Designing an antibody against a plant UBX domain

A tyrosine set between two prolines marks one loop of the site on this target, the UBX domain of Plant UBX domain-containing protein 11 from Arabidopsis thaliana. All structures and binding effects here are computed predictions, not laboratory measurements.

Target: KKASDVHLNIRLPDGSSLQEKFSVTSILRMVKDYVNSNQTIGLGAYDLAVPYPRKVYTDQDLDKSLSELRLFDRQALVV

Starting antibody Fv: VH: EVQLVQSGAEVKKPGASVKVSCKASGYTFLIYGIHWVRQAPGQGLEWIGYIIVRKGKATYRRKFQGRVTMTADTSTSTVYMELSSLRSEDTAVYYCARGGDYGRDGGGLHYWGQGTLVTVSS VL: DVQVTQSPSSLSASVGDRVTITCRSSQSLDSSFSFNFLSWYLHKPGKAPQLLIYEVSYRASGVPDRFSGSGSGTDFTLTISSLQPEDFATYYCQQEYDGLWTFGQGTKVEIK

Structure prediction before any mutation:
């Protein structure tokens, strides 16, 4: 048995970053919920993306796990 | 529409300071940071730094550390860049700029002010 | 500090030519955890810079499809497939690495 944590680095539009660990079995919605809970001002509608090589995750991806999306440890995301 | 409108041209003597303003409109001011970029005559573009407007916290290129201060006034949606101890090589057009809409447009400076010429001459 | 070097520094070309400009970074973009954005700008005297390409290969709003970007690692390319009269300008690549932004020295594209 191997526990797999995914450490994400998430860039916000203001230029700041959030860093947090998730299980590889976490669904993407949990990442988006984390981002929203760390804001004092609502961001409105937005997608998360891997910046390079480009991959944008949409609402259809929100209930997929990080492993299913191939979001592995030490990955940058942008809001 | 996103607009960044800068203050007018300045003429300064060496050793003085200059404070350039950048008034933002057309978007939620607190969500986005503001960058400053300059171009001296005959030279390329040079990034100076950026400010996280929400936090009032700035990051500066090492070359400018100690001489530049960026601030934001949320009540007027205006960012300021102050450069002190001016030298002739600080003569340049100074631009404020903002990144793209959040989500898919995470990189690059999508919106630019019109530029402010600062001339430093003795 | 990251250094970003463009090649060539200048070039002469005719309308209709295919133009290629390269950008090399002293810091590889292989880390998946760092924020690493490479962008290309067009700049004409008396005007603000104009973003052409962001995140290596995305065209900014309103940019014609004759402009394309590619690359990975330390090497990146801007291609103009068929040069138009309005494309004579100075082009800059720009890299963000861990919150620090660096412009290349520029490439001046002149009419032959």
């Amino acid at each position: 048995k191997k526990a797999s944590d995914v450490h994400l680095n998430i860039r916000l539009p203001d230029g700041s970053s959030l860093q947090e660990k998730f299980s590889v079995t976490s669904i993407l919605r949990m990442v988006k919920d984390y981002v929203n809970s760390n804001q004092t001002i609502g961001l409105g509608a937005y997608d998360l993306a891997v910046p390079y090589p480009r991959k944008v995750y949409t609402d259809q991806d929100l209930d997929k796990s990080l492993s299913e999306l191939r979001l592995f440890d030490r990955q940058a995301l942008v809001v | 529409e996103v607009q960044l409108v800068q203050s007018g041209a300045e003429v300064k003597k060496p050793g003085a300071s200059v404070k350039v303003s950048c008034k933002a409109s057309g978007y939620t001011f607190l969500i986005y940071g503001i960058h400053w970029v300059r171009q001296a005559p005959g030279q390329g573009l040079e990034w100076i730094g950026y400010i996280i407007v929400r936090k009032g916290k700035a990051t500066y290129r090492r070359k400018f550390q100690g001489r530049v201060t960026m601030t934001a006034d949320t009540s007027t949606s205006t960012v300021y860049m102050e450069l002190s101890s001016l030298r002739s090589e600080d003569t340049a057009v100074y631009y404020c700029a903002r990144g793209g809409d959040y989500g898919r447009d995470g990189g690059g400076l999508h919106y630019w002010g019109q530029g402010t010429l600062v001339t430093v001459s003795s | 500090d990251v250094q970003v070097t463009q090649s060539p520094s200048s070039l002469s070309a005719s309308v209709g030519d295919r133009v290629t400009i390269t950008c090399r970074s002293s810091q590889s973009l292989d880390s998946s955890f760092s924020f690493n954005f490479l962008s290309w700008y067009l700049h004409k005297p008396g005007k603000a810079p104009q973003l052409l390409i962001y995140e290596v290969s995305y065209r900014a709003s309103g940019v014609p499809d004759r402009f394309s970007g590619s690359g990975s690692g330390t090497d990146f390319t801007l291609t103009i497939s068929s040069l138009q009269p309005e494309d004579f300008a100075t082009y800059y690549c720009q890299q963000e690495y861990d919150g620090l932004w660096t412009f290349g020295q520029g490439t001046k594209v002149e009419i032959k």

Numbering is sequential along each chain. Antibody residues are marked VH or VL; unmarked residues are the target's. Each trial alters the incumbent, the best design so far.

What happens with leucine in place of VH Tyr32, threonine in place of VL Phe33, alanine in place of VL Val56 and aspartate in place of VL Glu96? The originals touch, respectively, Pro13, a patch including His7, Asn9 and Arg74, Tyr52, and Arg11.

Result: Computed binding goes down. Threonine keeps only Arg74 and alanine leaves Tyr52, so lost packing may contribute.

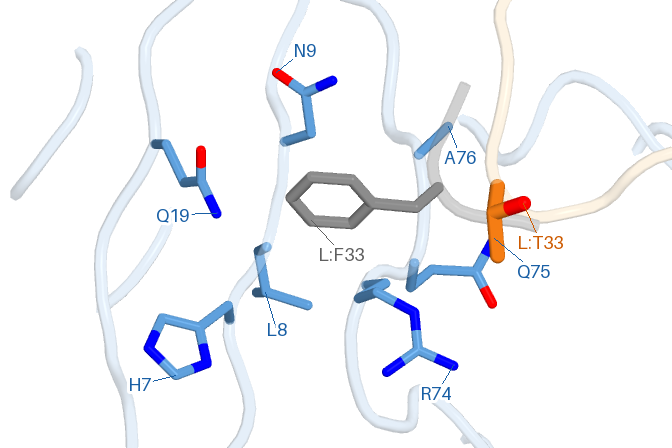
Threonine in place of VL Phe33 near His7, Asn9 and Arg74, with the old side chain gray, the new orange and target residues blue. The close-ups each come from a single predicted structure, whose polar contacts are dashed; only those that persist from model to model count as bonds in the text.

What about glycine in place of VL Ser32, tyrosine in place of VL Phe37 and aspartate in place of VL Glu96? Serine hydrogen-bonds to the Arg74 and Ala76 backbones, phenylalanine touches Pro51, and glutamate pairs with Arg11.

Result: The design is predicted to bind more weakly. The salt bridge survives, but glycine loses the Arg74 bond and VH Tyr102 leaves Leu43 and Tyr46, both possible costs.

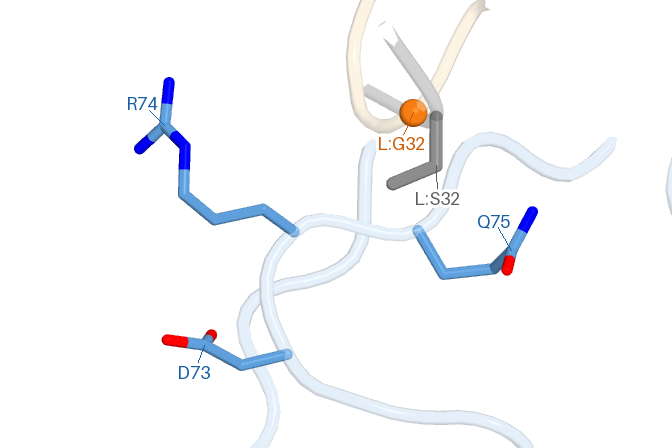
Glycine in place of VL Ser32, near Arg74.

How does the design fare with glycine in place of VH Tyr102, proline in place of VL Ser32 and isoleucine in place of VL Val56? Tyrosine lies against Pro13, Leu43, Tyr46 and Val79, serine bonds to Arg74 and Ala76, and valine meets Tyr52.

Result: Computed binding holds steady. Proline keeps the Ala76 bond and isoleucine keeps Tyr52. The contacts do not explain why losing the tyrosine's packing is tolerated.

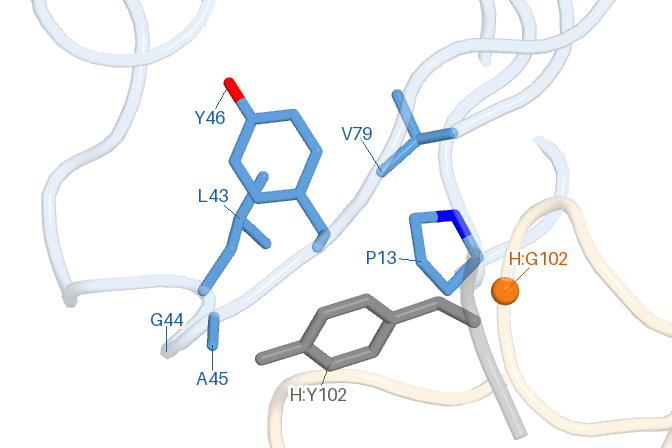
Glycine in place of VH Tyr102, near Leu43 and Tyr46.

What follows from threonine in place of VH Leu30, glycine in place of VL Ser32 and tyrosine in place of VL Phe37? Their existing partners include Ile41, Arg74 and Pro51, respectively.

Result: The modelled interface probably deteriorates. Threonine only grazes Ile41, and glycine again lacks the Arg74 bond; either might matter.

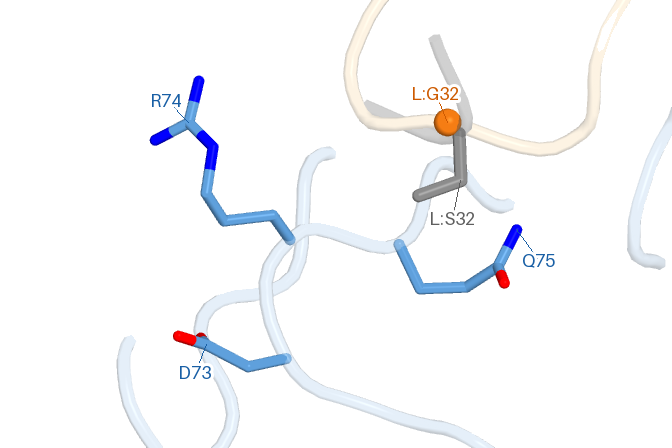
Glycine in place of VL Ser32, beside Arg74 and Gln75.

What about leucine in place of VH Tyr102, histidine in place of VL Ser32, serine in place of VL Phe33 and tryptophan in place of VL Tyr58? The originals meet the Leu43–Tyr46 loop, Arg74, the Asn9 patch and Arg54.

Result: Predicted binding is about the same. Serine gives up most of the patch, perhaps offset by histidine against Gln75 and a new salt bridge from VH Arg104 to Asp47.

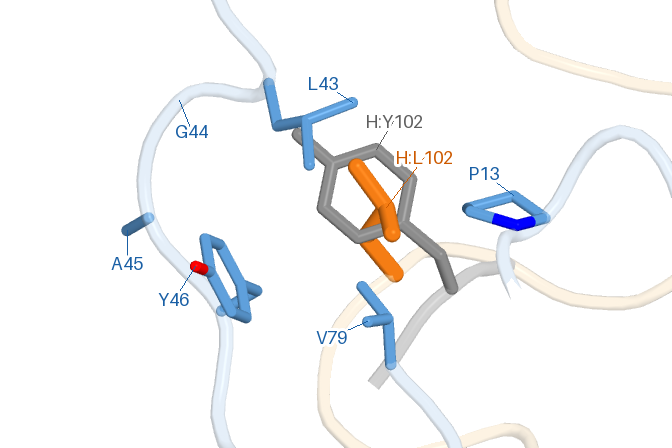
Leucine in place of VH Tyr102, near Pro13 and Tyr46.

What comes of leucine in place of VH Ile52, leucine in place of VH Arg104 and tryptophan in place of VL Tyr58? Isoleucine touches Asp14 and Ser16, while arginine brushes Arg54 and tyrosine rests against it.

Result: These changes are predicted to impair binding. VH Leu104 gains packing against Ala49, Arg54 and Val78, but VH Tyr102 leaves Pro13 and Leu43, suggesting an unhelpful shift in pose.

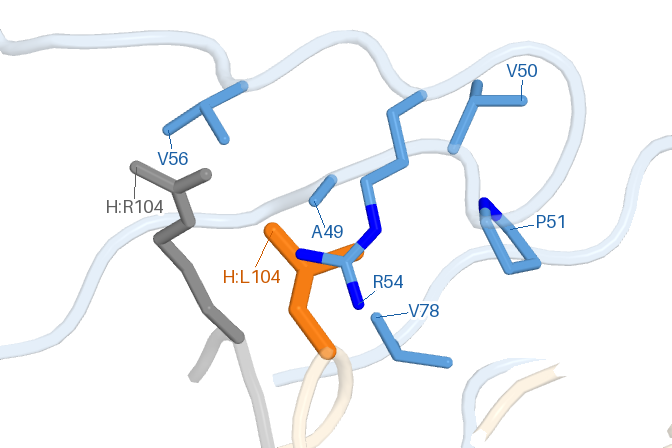
Leucine in place of VH Arg104 near Ala49, Arg54 and Val78, with the old binder overlaid on the new pose.

What happens with phenylalanine in place of VH Tyr102, glutamine in place of VL Phe33, valine in place of VL Phe35 and isoleucine in place of VL Val56? The originals cover the Leu43–Tyr46 loop, the Asn9 patch, the strands around Arg11 and Val78, and Tyr52.

Result: Computed binding hardly moves. Packing by VL shrinks, but new polar links, including glutamine to Arg74 and VH Arg104 to Asp47, may compensate.

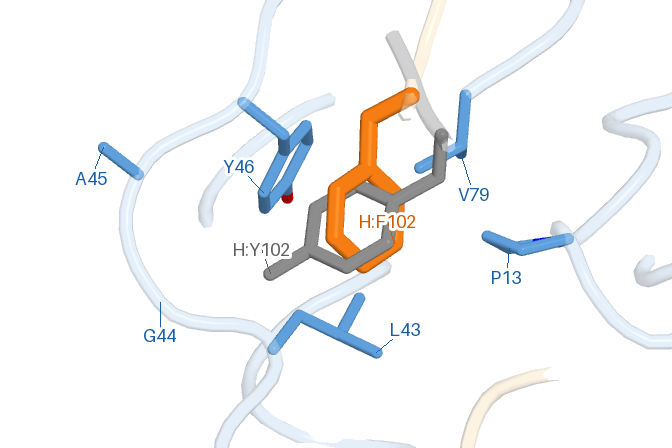
Phenylalanine in place of VH Tyr102, near Leu43 and Tyr46.

What about phenylalanine in place of VH Arg104, aspartate in place of VL Ser31 and phenylalanine in place of VL Val56? Arginine skims Arg54, serine has no stable partner, and valine touches Tyr52.

Result: This design is predicted to bind more tightly and becomes the incumbent. The VH Phe104 backbone bonds to Arg54, and VL Phe56 meets Tyr52. Aromatic packing and less positive charge near Arg54 may both help.

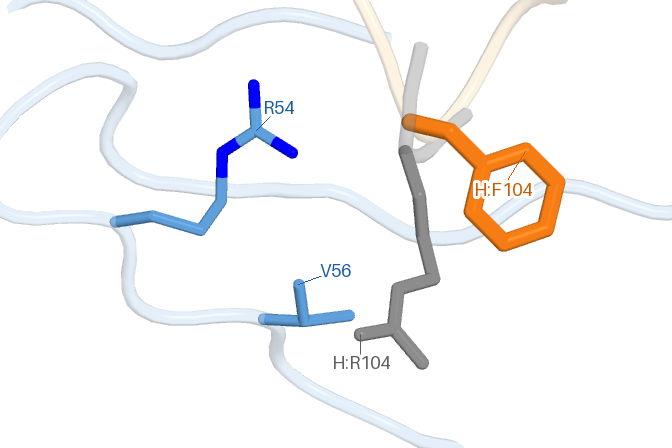
Phenylalanine in place of VH Arg104, near the target's Arg54.

What follows from threonine in place of VH Leu30, glutamate in place of VH Asp105, serine in place of VH Gly107 and proline in place of VL Ser32? Leucine touches Ile41, aspartate grazes Arg54, glycine lacks a partner, and VL Ser32 bonds to Arg74 and Ala76.

Result: Computed binding goes up, and all four changes carry forward. Proline's backbone bonds to Gln75 and Ala76, while VH Tyr102 gains Arg11. Proline may stiffen its loop, though its effect is not isolated.

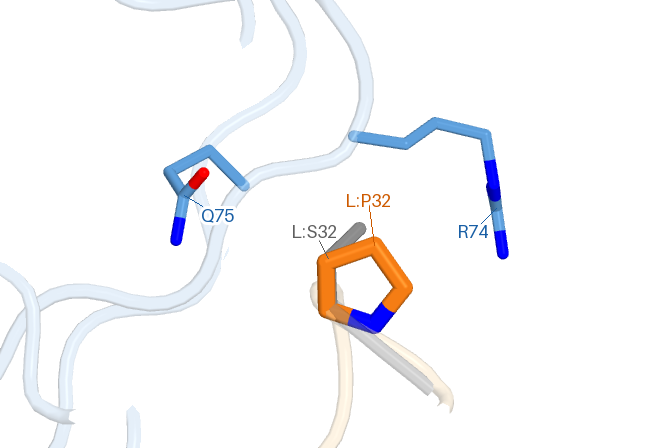
Proline in place of VL Ser32, near Arg74 and Gln75.

What about serine in place of VL Pro32, tryptophan in place of VL Phe33, valine in place of VL Phe56 and aspartate in place of VL Glu96? The originals engage Gln75 and Ala76, the Asn9 patch, Tyr52, and Arg11.

Result: Predicted binding stays level. Tryptophan covers most of the patch, and the Ala76, Tyr52 and Arg11 contacts persist, which may be why.

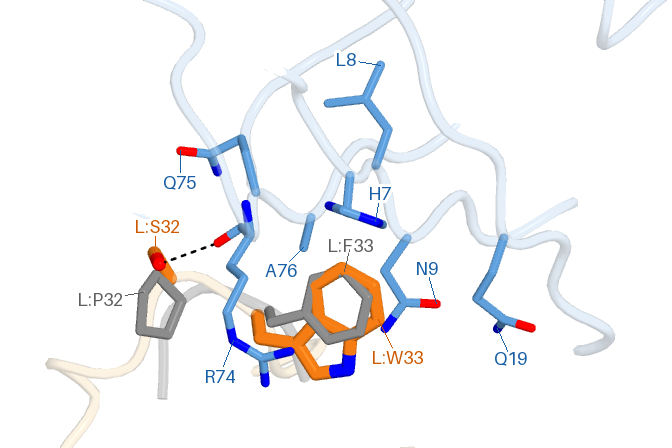
Tryptophan in place of VL Phe33 and serine in place of VL Pro32, near Asn9 and Arg74.

What comes of glutamine in place of VH Ile31, leucine in place of VH Tyr50, asparagine in place of VH Arg54 and leucine in place of VL Phe33? The originals contact Pro13, Gly15, Asp14 and the Asn9 patch.

Result: The modelled interface deteriorates sharply. These positions lose the Pro13 packing, Gly15 hydrogen bond, Asp14 salt bridge and much of the patch, losses that probably add up.

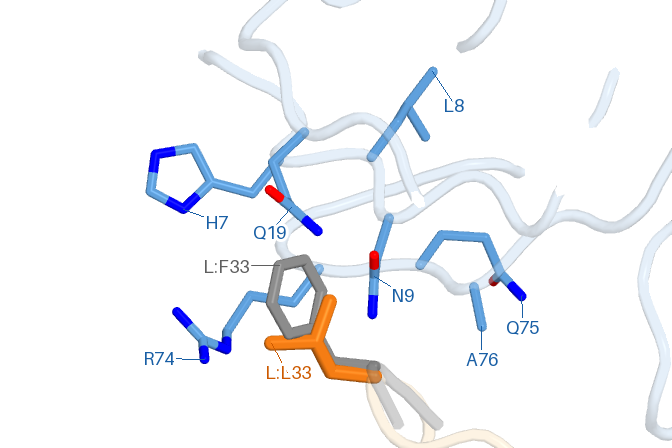
Leucine in place of VL Phe33, near Asn9 and Arg74.

How does the design fare with lysine in place of VH Ile52, histidine in place of VH Gly103 and tyrosine in place of VL Phe37? Isoleucine touches Asp14 and Ser16, glycine brushes Asp47, and phenylalanine meets Pro51.

Result: Computed binding is essentially unchanged. Histidine bonds to the Ala45 and Tyr46 backbones, but VH Arg54 loses its Asp14 salt bridge, possibly an even trade.

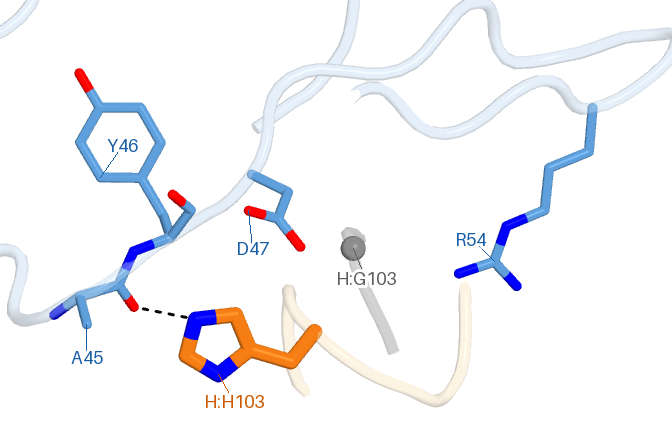
Histidine in place of VH Gly103, near Ala45 and Tyr46.

What about alanine in place of VH Gly33, phenylalanine in place of VH Tyr102 and valine in place of VL Phe56? Glycine skims Pro13 and Asp14, tyrosine bonds to Arg11, and VL Phe56 touches Tyr52.

Result: Predicted binding remains similar. VH Phe102 loses Arg11, perhaps balanced by alanine's backbone bond to Pro13 and packing against Asp14.

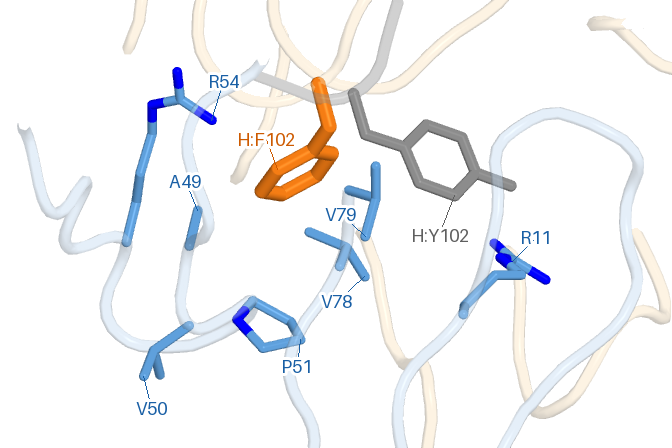
Phenylalanine in place of VH Tyr102, near Arg11, Ala49 and Val78.

What happens with tyrosine in place of VL Phe37, valine in place of VL Phe56, and aspartate in place of both VL Glu96 and VL Tyr97? The first three contact Pro51, Tyr52 and Arg11; the fourth has no lasting partner.

Result: Computed binding goes down steeply. Packing against Pro51 and Tyr52 fades. The first three changes have each appeared in neutral trials, so an indirect effect of VL Asp97, or the combination, may be responsible.

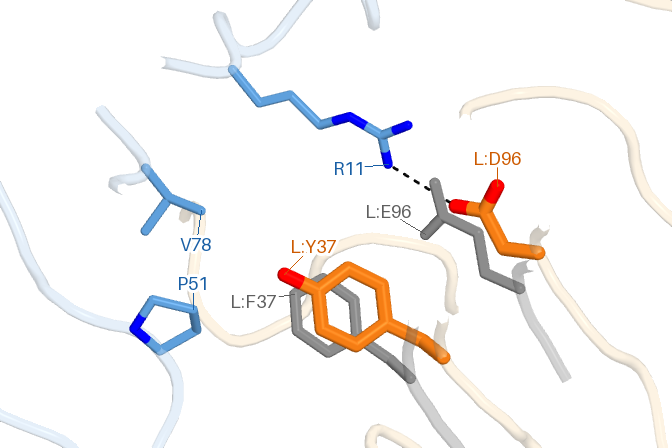
Tyrosine in place of VL Phe37 and aspartate in place of VL Glu96, near Arg11 and Pro51.

What follows from leucine in place of VH Ile31, phenylalanine in place of VH Tyr102, serine in place of VL Pro32 and alanine in place of VL Phe56? Their existing partners include Pro13, Arg11, Gln75 and Tyr52.

Result: The design is predicted to bind far more weakly. Alanine and VL Tyr58 both leave Tyr52, and VL Glu55 leaves Pro51, suggesting a loosened hold on that loop.

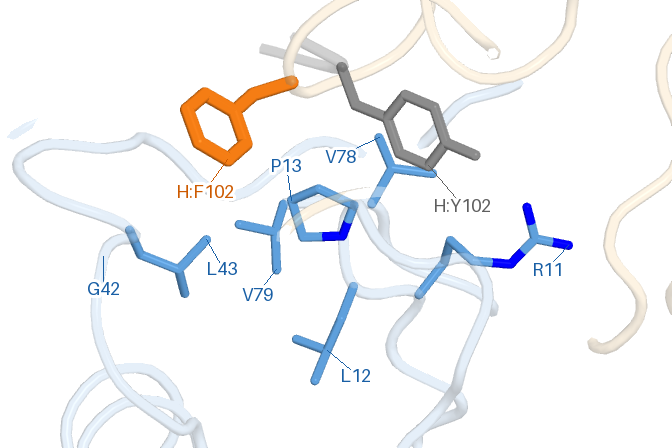
Phenylalanine in place of VH Tyr102, near Arg11, Pro13 and Leu43.

What about isoleucine in place of VH Thr30, threonine in place of VL Phe33 and tyrosine in place of VL Glu55? The first two touch Ile41 and the Asn9 patch, while glutamate pairs with Arg54.

Result: The changes are predicted to impair binding. Tyrosine touches Pro51 and Arg54 but cannot form a salt bridge, and threonine retains only Arg74. Both losses may count.

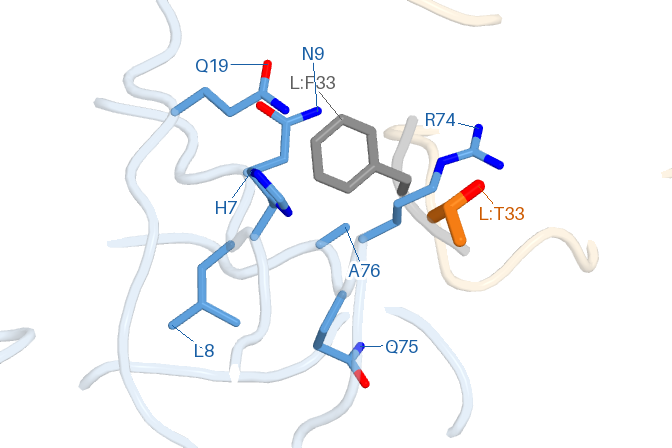
Threonine in place of VL Phe33, near Asn9 and Arg74.

What comes of asparagine in place of VH Gly103, tyrosine in place of VL Phe56 and threonine in place of VL Tyr58? Glycine grazes Asp47, phenylalanine meets Tyr52, and VL Tyr58 touches Tyr52 and Arg54.

Result: The modelled interface improves, making this the incumbent. Asparagine bonds to the Ala45 and Asp47 backbones and rests against Tyr46, while VH Tyr102 returns to Leu43 and Tyr46. These gains plausibly outweigh the contacts threonine gives up.

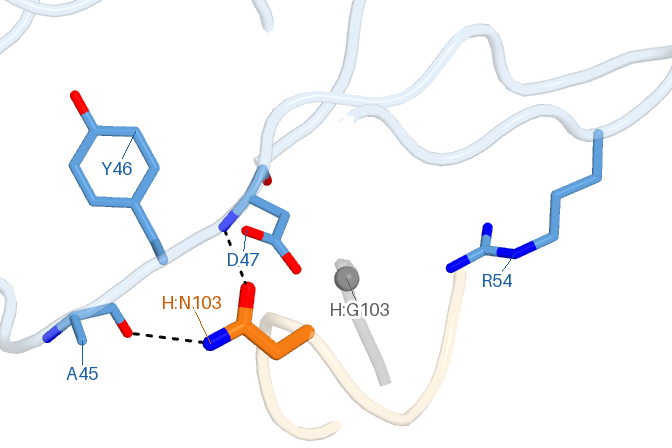
Asparagine in place of VH Gly103, near Ala45, Tyr46 and Asp47.

That design is the best overall, with a confidently modelled interface, and is predicted to bind far more tightly than the start. It carries VH Thr30, VH Asn103, VH Phe104, VH Glu105, VH Ser107, VL Asp31, VL Pro32, VL Tyr56 and VL Thr58.

Final design: VH: EVQLVQSGAEVKKPGASVKVSCKASGYTFTIYGIHWVRQAPGQGLEWIGYIIVRKGKATYRRKFQGRVTMTADTSTSTVYMELSSLRSEDTAVYYCARGGDYNFEGSGLHYWGQGTLVTVSS VL: DVQVTQSPSSLSASVGDRVTITCRSSQSLDDPFSFNFLSWYLHKPGKAPQLLIYEYSTRASGVPDRFSGSGSGTDFTLTISSLQPEDFATYYCQQEYDGLWTFGQGTKVEIK

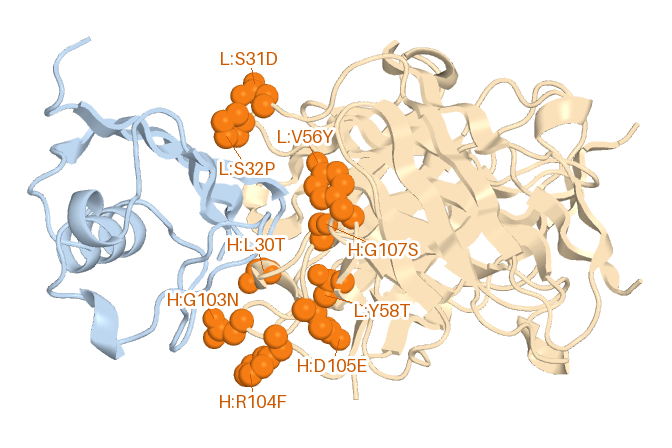
The final complex, with the target pale blue, the binder pale orange and side chains that differ from the start as orange spheres.

What does this target want from a binder? The predictions favor aromatic rings across the site: VL Phe33 and VL Phe35 on the strands around Asn9, VL Phe37 on Pro51, VL Tyr56 on Tyr52, and VH Tyr102 among Pro13, Leu43 and Tyr46. They also favor hydrogen bonds to exposed backbone, from the VH Asn103 amide and the main chain of VH Ile31 and VL Pro32. Opposite charges complete the fit: VH Arg54 with Asp14, VL Glu55 with the target's Arg54, and VL Glu96 with Arg11.

Because the changes come in groups, no single residue is proven essential, and some combinations tolerate smaller replacements for VH Tyr102, VL Phe33 or VL Phe35. The predictions lean against glycine at VL 32, threonine at VL 33, alanine at VL 56, and combinations that strip several contacts from Pro13–Gly15 or the Pro51–Arg54 loop.